# Reading a nanobody interface with MAD1

The target, spindle assembly checkpoint component MAD1 from Vairimorpha (possibly one domain of it): MTSPLASITTDFENLKEYFIKYKKYITGILGYKIDLKDDKIILSSLYSFDSEDLLIFNINKENLELVNNSFASQFNNEIQIYLIKGGSVPAFLSAVTLNLFNQKTFT

The starting binder, a nanobody: QVQLVESGGGLVQAGGSLRLSCAASGSISDFNTVGWYRQAPGKQREVVATSIRNFLIWYADSVKGRFTISRDNDKNTVDLQMNNLKPEDTADYYCRASKLERGSGILEYWGQGTQVTVSS

This is the structural model for those sequences.
């Protein structure tokens, strides 16, 4: 018979495995690997040229702020159009994805 | 129709502080964005700070660390706290709000503006 402690441990391991699998498919569908670390959300595009090319959002209280690192500064037009004027993080991320895809395809 | 009313502008000495408020005729939570723009004489209107769905905040580089956008739920306003003011912050300050409407795109609303003058 399984003890209550052993059953809880098995449930935790099953949830971890499910979450890892779920994260894999979301990364492939949305085109970003997403990590949460030290009050930062770190996005790595599947189409970036360099593993150091990251979009970083600082979590300040309950709000995000985009870090203007060297990588993000390449997308000033997309920031103005989709993030500031358009008010859409998803549209901004999609525009970055298209920009990177076009660079890989047509260079 | 959506109406935006700014308040809190005035004359202040350099190094001083002001707090601007933007009141909306409807609930602020109904907007996709609410934020602050400014226009100095002879210059283009520029974004100062904007809040996207209480989710993401954007600040112009020239105001980072000095200005803070926040929501005041009791007053139903979006406020701009301006600290360590500089003469170059002198401008008309405008509240901007937007909604995303299916079929219509981005609907944009502007206030009448409030003047901020920072003396040296």
């Amino acid at each position: 018979m399984t003890s209550p402690l052993a059953s809880i441990t098995t449930d935790f391991e099953n949830l971890k495995e499910y979450f890892i699998k779920y994260k894999k498919y979301i990364t492939g569908i949305l085109g970003y690997k997403i990590d949460l670390k030290d009050d930062k959300i770190i996005l790595s595009s599947l189409y970036s040229f360099d593993s150091e090319d990251l979009l970083i959002f600082n979590i300040n209280k309950e709000n995000l702020e985009l870090v203007n690192n060297s990588f993000a500064s390449q997308f000033n037009n997309e920031i103005q159009i989709y993030l500031i004027k358009g008010g859409s993080v998803p549209a901004f991320l999609s525009a970055v994805t298209l920009n990177l895809f076009n660079q890989k395809t047509f260079t | 129709q959506v109406q935006l009313v700014e308040s809190g502008g005035g004359l202040v000495q350099a190094g001083g502080s002001l707090r601007l408020s933007c009141a909306a005729s409807g609930s602020i939570s109904d907007f996709n964005t609410v934020g602050w723009y400014r226009q100095a004489p002879g210059k283009q209107r520029e974004v100062v700070a904007t809040s996207i769905r209480n989710f993401l905040i954007w600040y112009a580089d020239s105001v980072k660390g000095r200005f803070t956008i926040s929501r005041d739920n009791d007053k139903n306003t979006v406020d701009l706290q301006m600290n360590n003011l500089k003469p170059e912050d002198t401008a008309d300050y405008y509240c901007r709000a937007s909604k995303l409407e299916r079929g219509s795109g981005i609907l944009e609303y502007w206030g009448q503006g409030t003047q901020v003058t920072v003396s040296s």

The target site includes strand residues F57 and N63 to L66, helical residues I79, L83 to G86 and V89, and loop residue G87. The binder's CDR2 pairs with the strand through backbone hydrogen bonds, while CDR1 and CDR3 reach target K85 to G87. Numbering runs sequentially along each chain, without an antibody scheme.

All structures and binding outcomes here are computed, not measured. Each step makes substitutions in the binder and is compared with the parent sequence, the best design so far.

## Step 1: F31L+I57L+I106L

Problem: Binder F31 has no steady contact, I57 packs against target N63 and hydrogen-bonds to L64's backbone, and I106 grazes target K85 and G86. What does leucine do at all three?

Solution: The design ranks about the same, so the parent stays. Contacts are unchanged, as expected of a backbone bond, which needs no particular side chain.

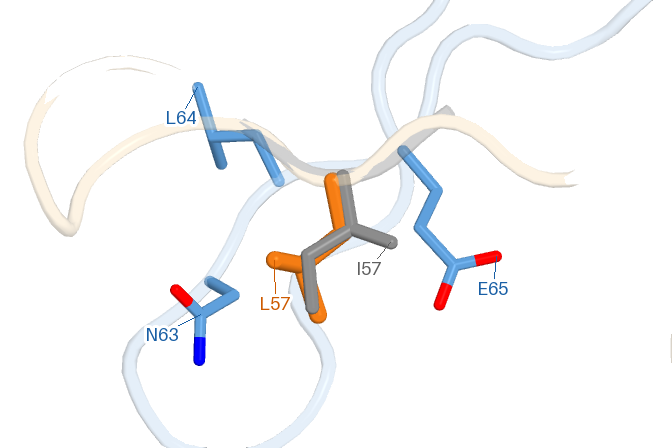
I57L beside target N63, L64 and E65, with the old side chain gray, the new one orange and target residues blue. Only one of the repeated predictions is pictured each time, with dashes for its possible hydrogen bonds; the discussion ignores those that don't recur across predictions.

## Step 2: T33A+I57L

Problem: Binder T33, in CDR1, brushes target G87. What happens when it shrinks and the strand-pairing I57 becomes leucine?

Solution: The ranking holds level, and neither substitution is kept. Binder R96 gains packing on target K85 and binder S98 bonds to its backbone, but binder N32 loses its bond to target G87. These shifts may cancel.

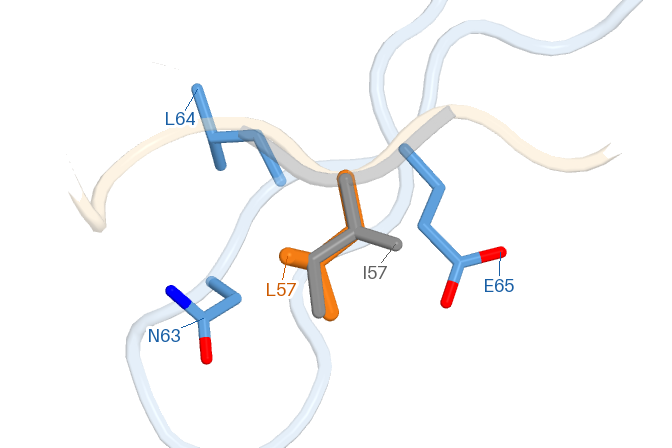
I57L near target N63, L64 and E65.

## Step 3: T33A+I57L+I106L

Problem: Binder I106, in CDR3, only skims target K85 and G86. Does adding I106L to the previous pair matter?

Solution: This design ranks better and becomes the parent sequence. The shifts of step 2 recur, while binder L106 now packs on target G86 and binder T50 on target I84. I106L alone separates this from step 2, yet brought no gain in step 1, so it probably needs its partners to fit against the helix.

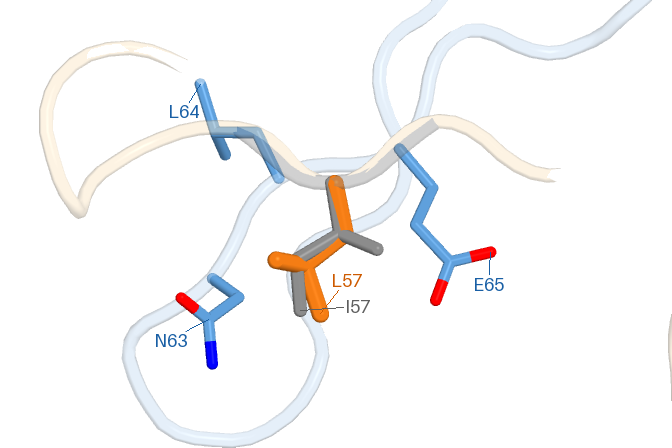
I57L against target N63, L64 and E65.

## Step 4: F31L+R53A

Problem: Binder F31 makes no lasting contact, and R53, in CDR2, scarcely reaches target G87. What follows from trimming both?

Solution: The result ranks better, and both substitutions carry forward. A53 still only grazes target G87, and binder L56 gains packing on target E65. Removing a long, charged side chain might let CDR2 settle, but neither substitution is tested alone.

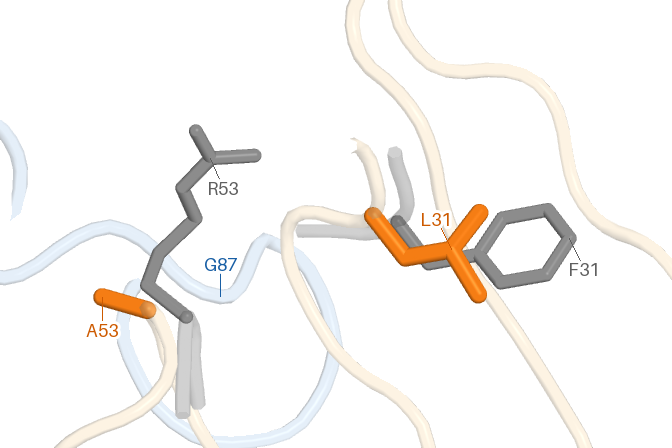
R53A and F31L, with target G87.

## Step 5: F55L+L57F+S98G

Problem: Binder F55 packs on target L64 and V89, L57 lies against target N63, and S98 bonds to target K85's backbone. Can the aromatic ring move along CDR2 while the serine becomes glycine?

Solution: The design ranks far worse. Strand pairing survives, but binder L55 misses target V89, G98 loses the bond and L106 leaves target G86. New contacts from binder L100 to target Y82 and G86 apparently cannot compensate.

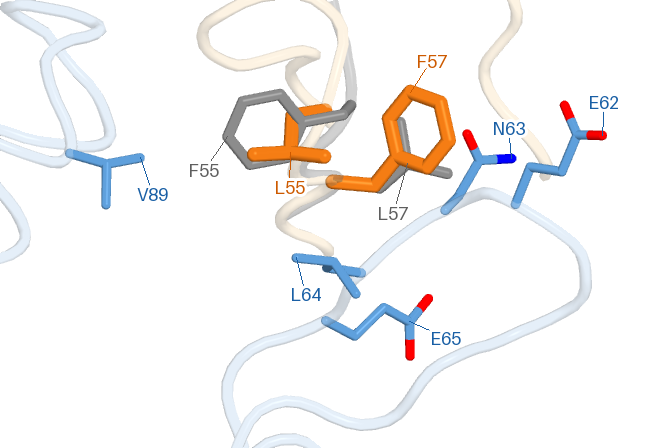
F55L and L57F beside target E62 to E65 and V89.

## Step 6: N32D+I52L

Problem: Binder N32 rests on target G87, and I52 on target L83 and G87. How do an acid and a differently branched side chain fare?

Solution: They rank worse, although those contacts persist and L52 adds target I84. The contacts do not explain this; partly burying aspartate's charge is one possible cost.

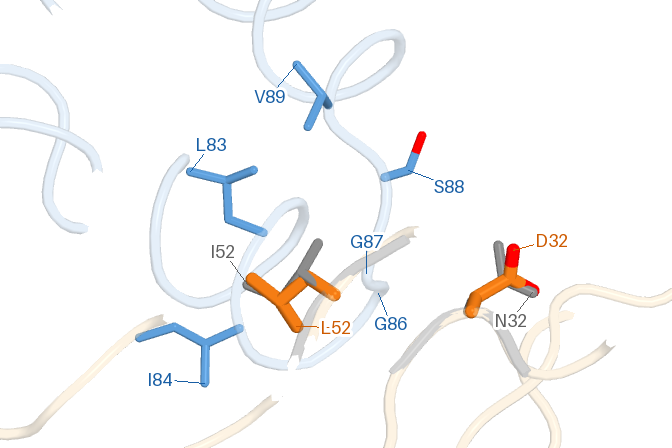
I52L and N32D near target L83, I84 and G87.

## Step 7: F55Y+L56I

Problem: Binder F55 covers target L64 and V89, while L56 nestles among target F57, L64, E65 and L83. Do close chemical relatives serve equally?

Solution: The pair ranks worse. Y55 loses target V89, and I56 touches only target L64 and V89. Isoleucine branches nearer the backbone and probably cannot reach as far into this largely hydrophobic pocket.

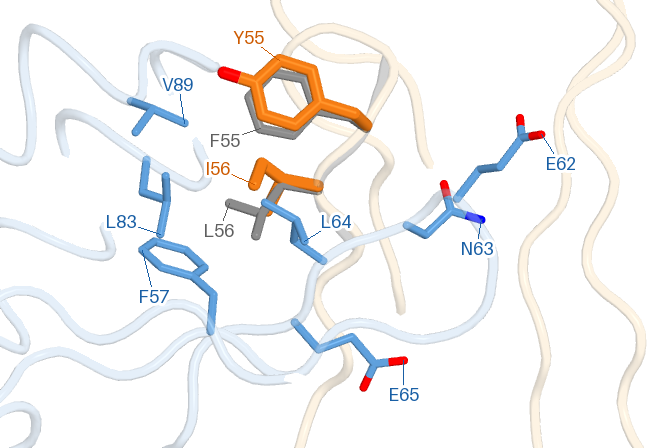
L56I and F55Y among target F57, L64, L83 and V89.

## Step 8: L56F+Y59M

Problem: Binder L56 occupies that pocket, and Y59 lies against target E65. What comes of adding a ring at 56 and removing one at 59?

Solution: A worse ranking follows. Binder F56 adds target L66 and V89, while M59 makes no steady contact. Crowding or the lost tyrosine could be responsible; more contacts need not mean a better fit.

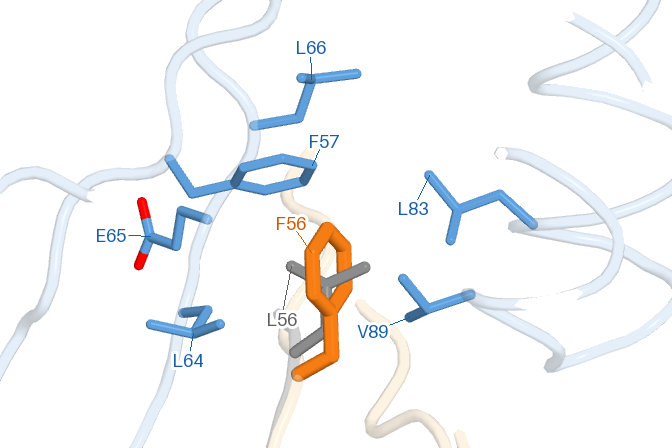
L56F among target F57, L64, L66, L83 and V89.

## Step 9: V34I+E101L+L107V

Problem: Binder V34 in CDR1, and E101 and L107 in CDR3, have no steady target contact. Does changing them register?

Solution: The design ranks about the same and is not kept. The replacements also stay clear of the target, which likely explains the indifference.

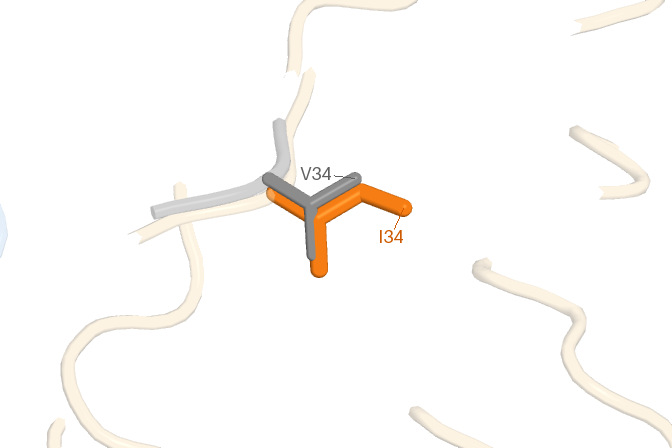
V34I, with no target residue close enough to draw.

## Step 10: N32L+F55L+L57G

Problem: Binder N32 touches target G87, while F55 and L57 pair with target L64 and pack on V89 and N63 respectively. What do two leucines and a glycine offer?

Solution: This version ranks far worse. The backbone bonds and the target G87 contact remain, but packing on target V89 and N63 disappears. Strand pairing seems to need side-chain support, and glycine may also loosen the strand.

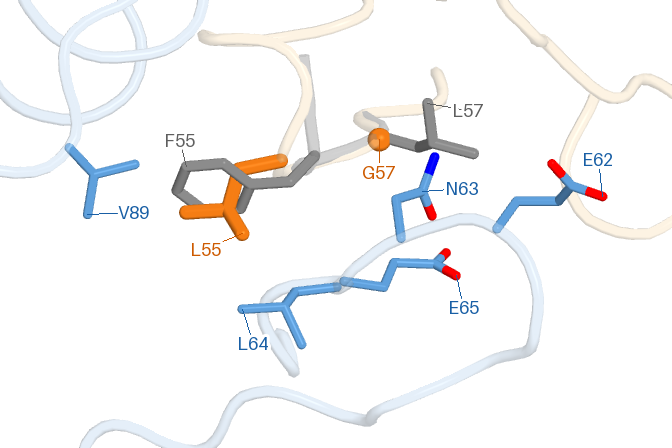
F55L and L57G beside target N63, L64 and V89.

## Step 11: N32S+L56T+S98Q

Problem: Binder N32 meets target G87, L56 sits in the pocket, and S98 bonds to target K85. How do these polar replacements fare?

Solution: They rank far worse, with no reliable binding pose predicted. Short, polar threonine plausibly suits the pocket poorly, though the other substitutions may contribute.

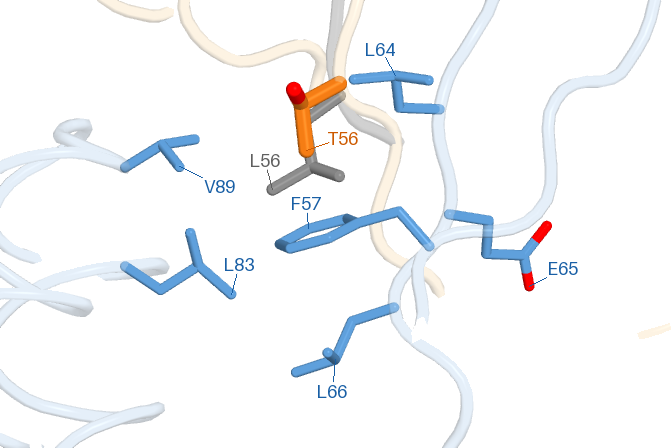
L56T near target F57, L64, L66 and L83.

## Step 12: I52L+A53P+L56Y

Problem: Binder I52 packs on target L83 and G87, A53 brushes G87, and L56 lies between target F57 and L83. What does this reshaping of CDR2 do?

Solution: The design ranks far worse and cannot be confidently placed on the target. Proline may distort the loop, or tyrosine may bury an unpaired hydroxyl.

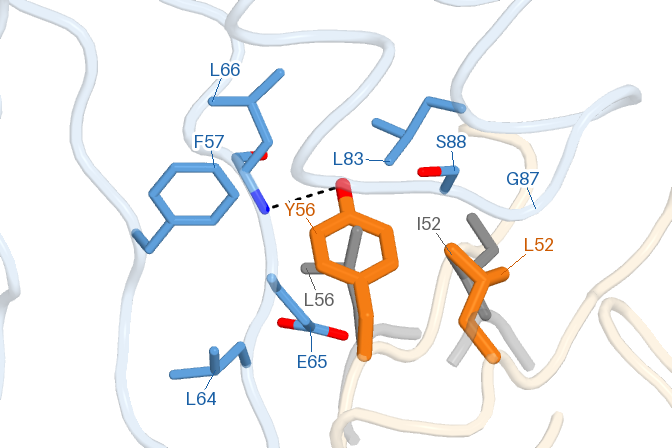
L56Y and I52L near target F57, L64, L83 and G87.

## Step 13: F55Y+L56M+S98A

Problem: Binder F55 reaches target V89, L56 holds the pocket, and S98 bonds to target K85. What happens with tyrosine, methionine and alanine?

Solution: The ranking barely moves, and the parent stays. Y55 keeps target V89, and M56 packs on target F57, L64, L66 and L83, suggesting that flexible methionine adapts to the pocket. Losing the serine's bond and binder Y59's contact with target E65 is tolerated here.

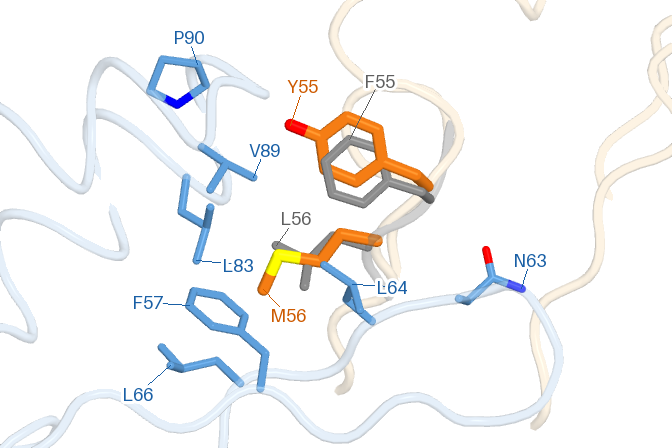
L56M and F55Y among target F57, L64, L66, L83 and V89.

## Step 14: F55L+L56R

Problem: Binder F55 and L56 both press on target L64, and L56 also touches the acidic target E65. What do leucine and arginine bring?

Solution: The pair ranks far worse, and the modelled pose becomes uncertain. Burying a charge among hydrophobic residues is probably costly, though F55L also appears in other large drops.

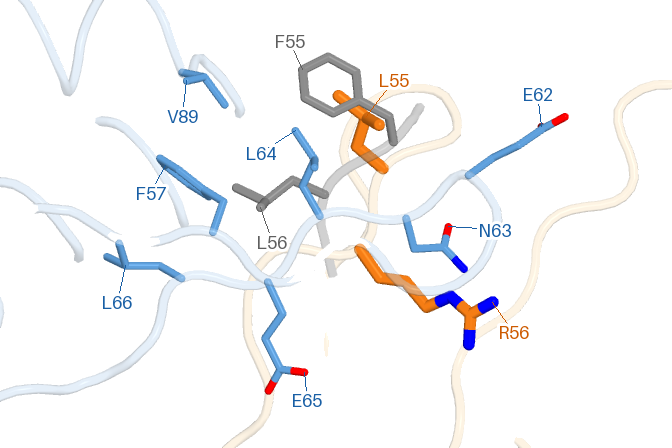
L56R and F55L near target F57, L64, E65 and V89.

## Step 15: N32S+A33T+A53S

Problem: Binder N32 packs on target G87, A33 skims target I84 and G87, and A53 skims G87. What does a hydroxyl at each do?

Solution: The design ranks worse. Binder S53 bonds to target G87's backbone, but T33 only grazes target L83 to G87, and binder S98 loses its bond to target K85. That bond appeared with T33A in step 2, so alanine may allow a closer approach.

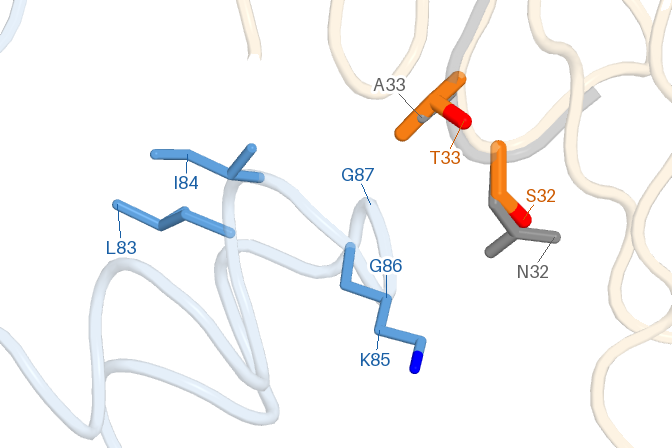
A33T and N32S beside target L83 to G87.

## Step 16: G103D+S104A

Problem: Binder G103 and S104, in CDR3, make no steady target contact. Do aspartate and alanine change anything?

Solution: The design ranks level with the parent, which stays. Neither replacement engages the target, and binder W58 loses target I79 without evident cost.

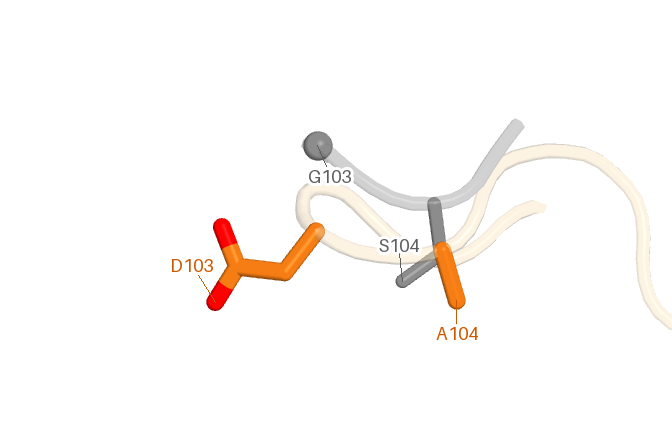
G103D and S104A, with no target residue near enough to show.

## The resulting design

The best design comes from step 4, carries F31L+T33A+R53A+I57L+I106L and ranks far better than the start, with a confidently predicted interface.

Its sequence: QVQLVESGGGLVQAGGSLRLSCAASGSISDLNAVGWYRQAPGKQREVVATSIANFLLWYADSVKGRFTISRDNDKNTVDLQMNNLKPEDTADYYCRASKLERGSGLLEYWGQGTQVTVSS

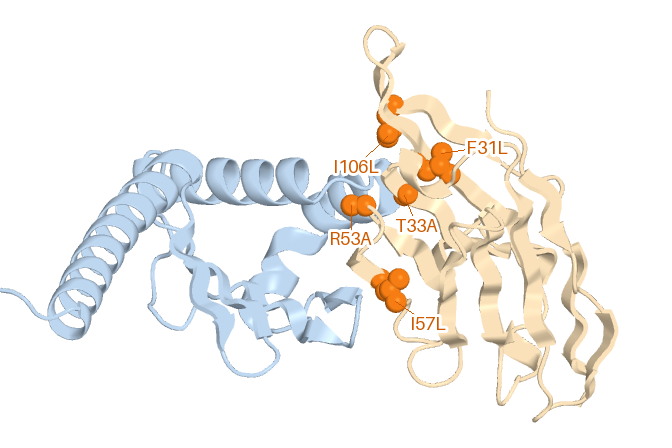
The whole final complex, with the target pale blue, the binder pale orange and changed side chains as orange spheres.

## What this target wants

The predictions favor a CDR2 that pairs with target L64 through the backbones of binder 55 and 57 and supports this with side-chain packing. Position 55 prefers an aromatic ring reaching target V89. Position 56 suits leucine, or perhaps methionine, in the pocket lined by target F57, L64 and L83. Leucine or isoleucine at 57 covers target N63.

Around the helix, binder V47, T50, I52 and W58 pack on target L83 or I84, while R96 and S98 hydrogen-bond to target K85's backbone. The favored design combines small alanines at binder 33 and 53 with leucine at 106 against target G86.

The predictions disfavor designs with leucine at 55, glycine at 57, or a polar, charged, aromatic or beta-branched residue at 56. Those substitutions always came with others, so individual blame remains an inference.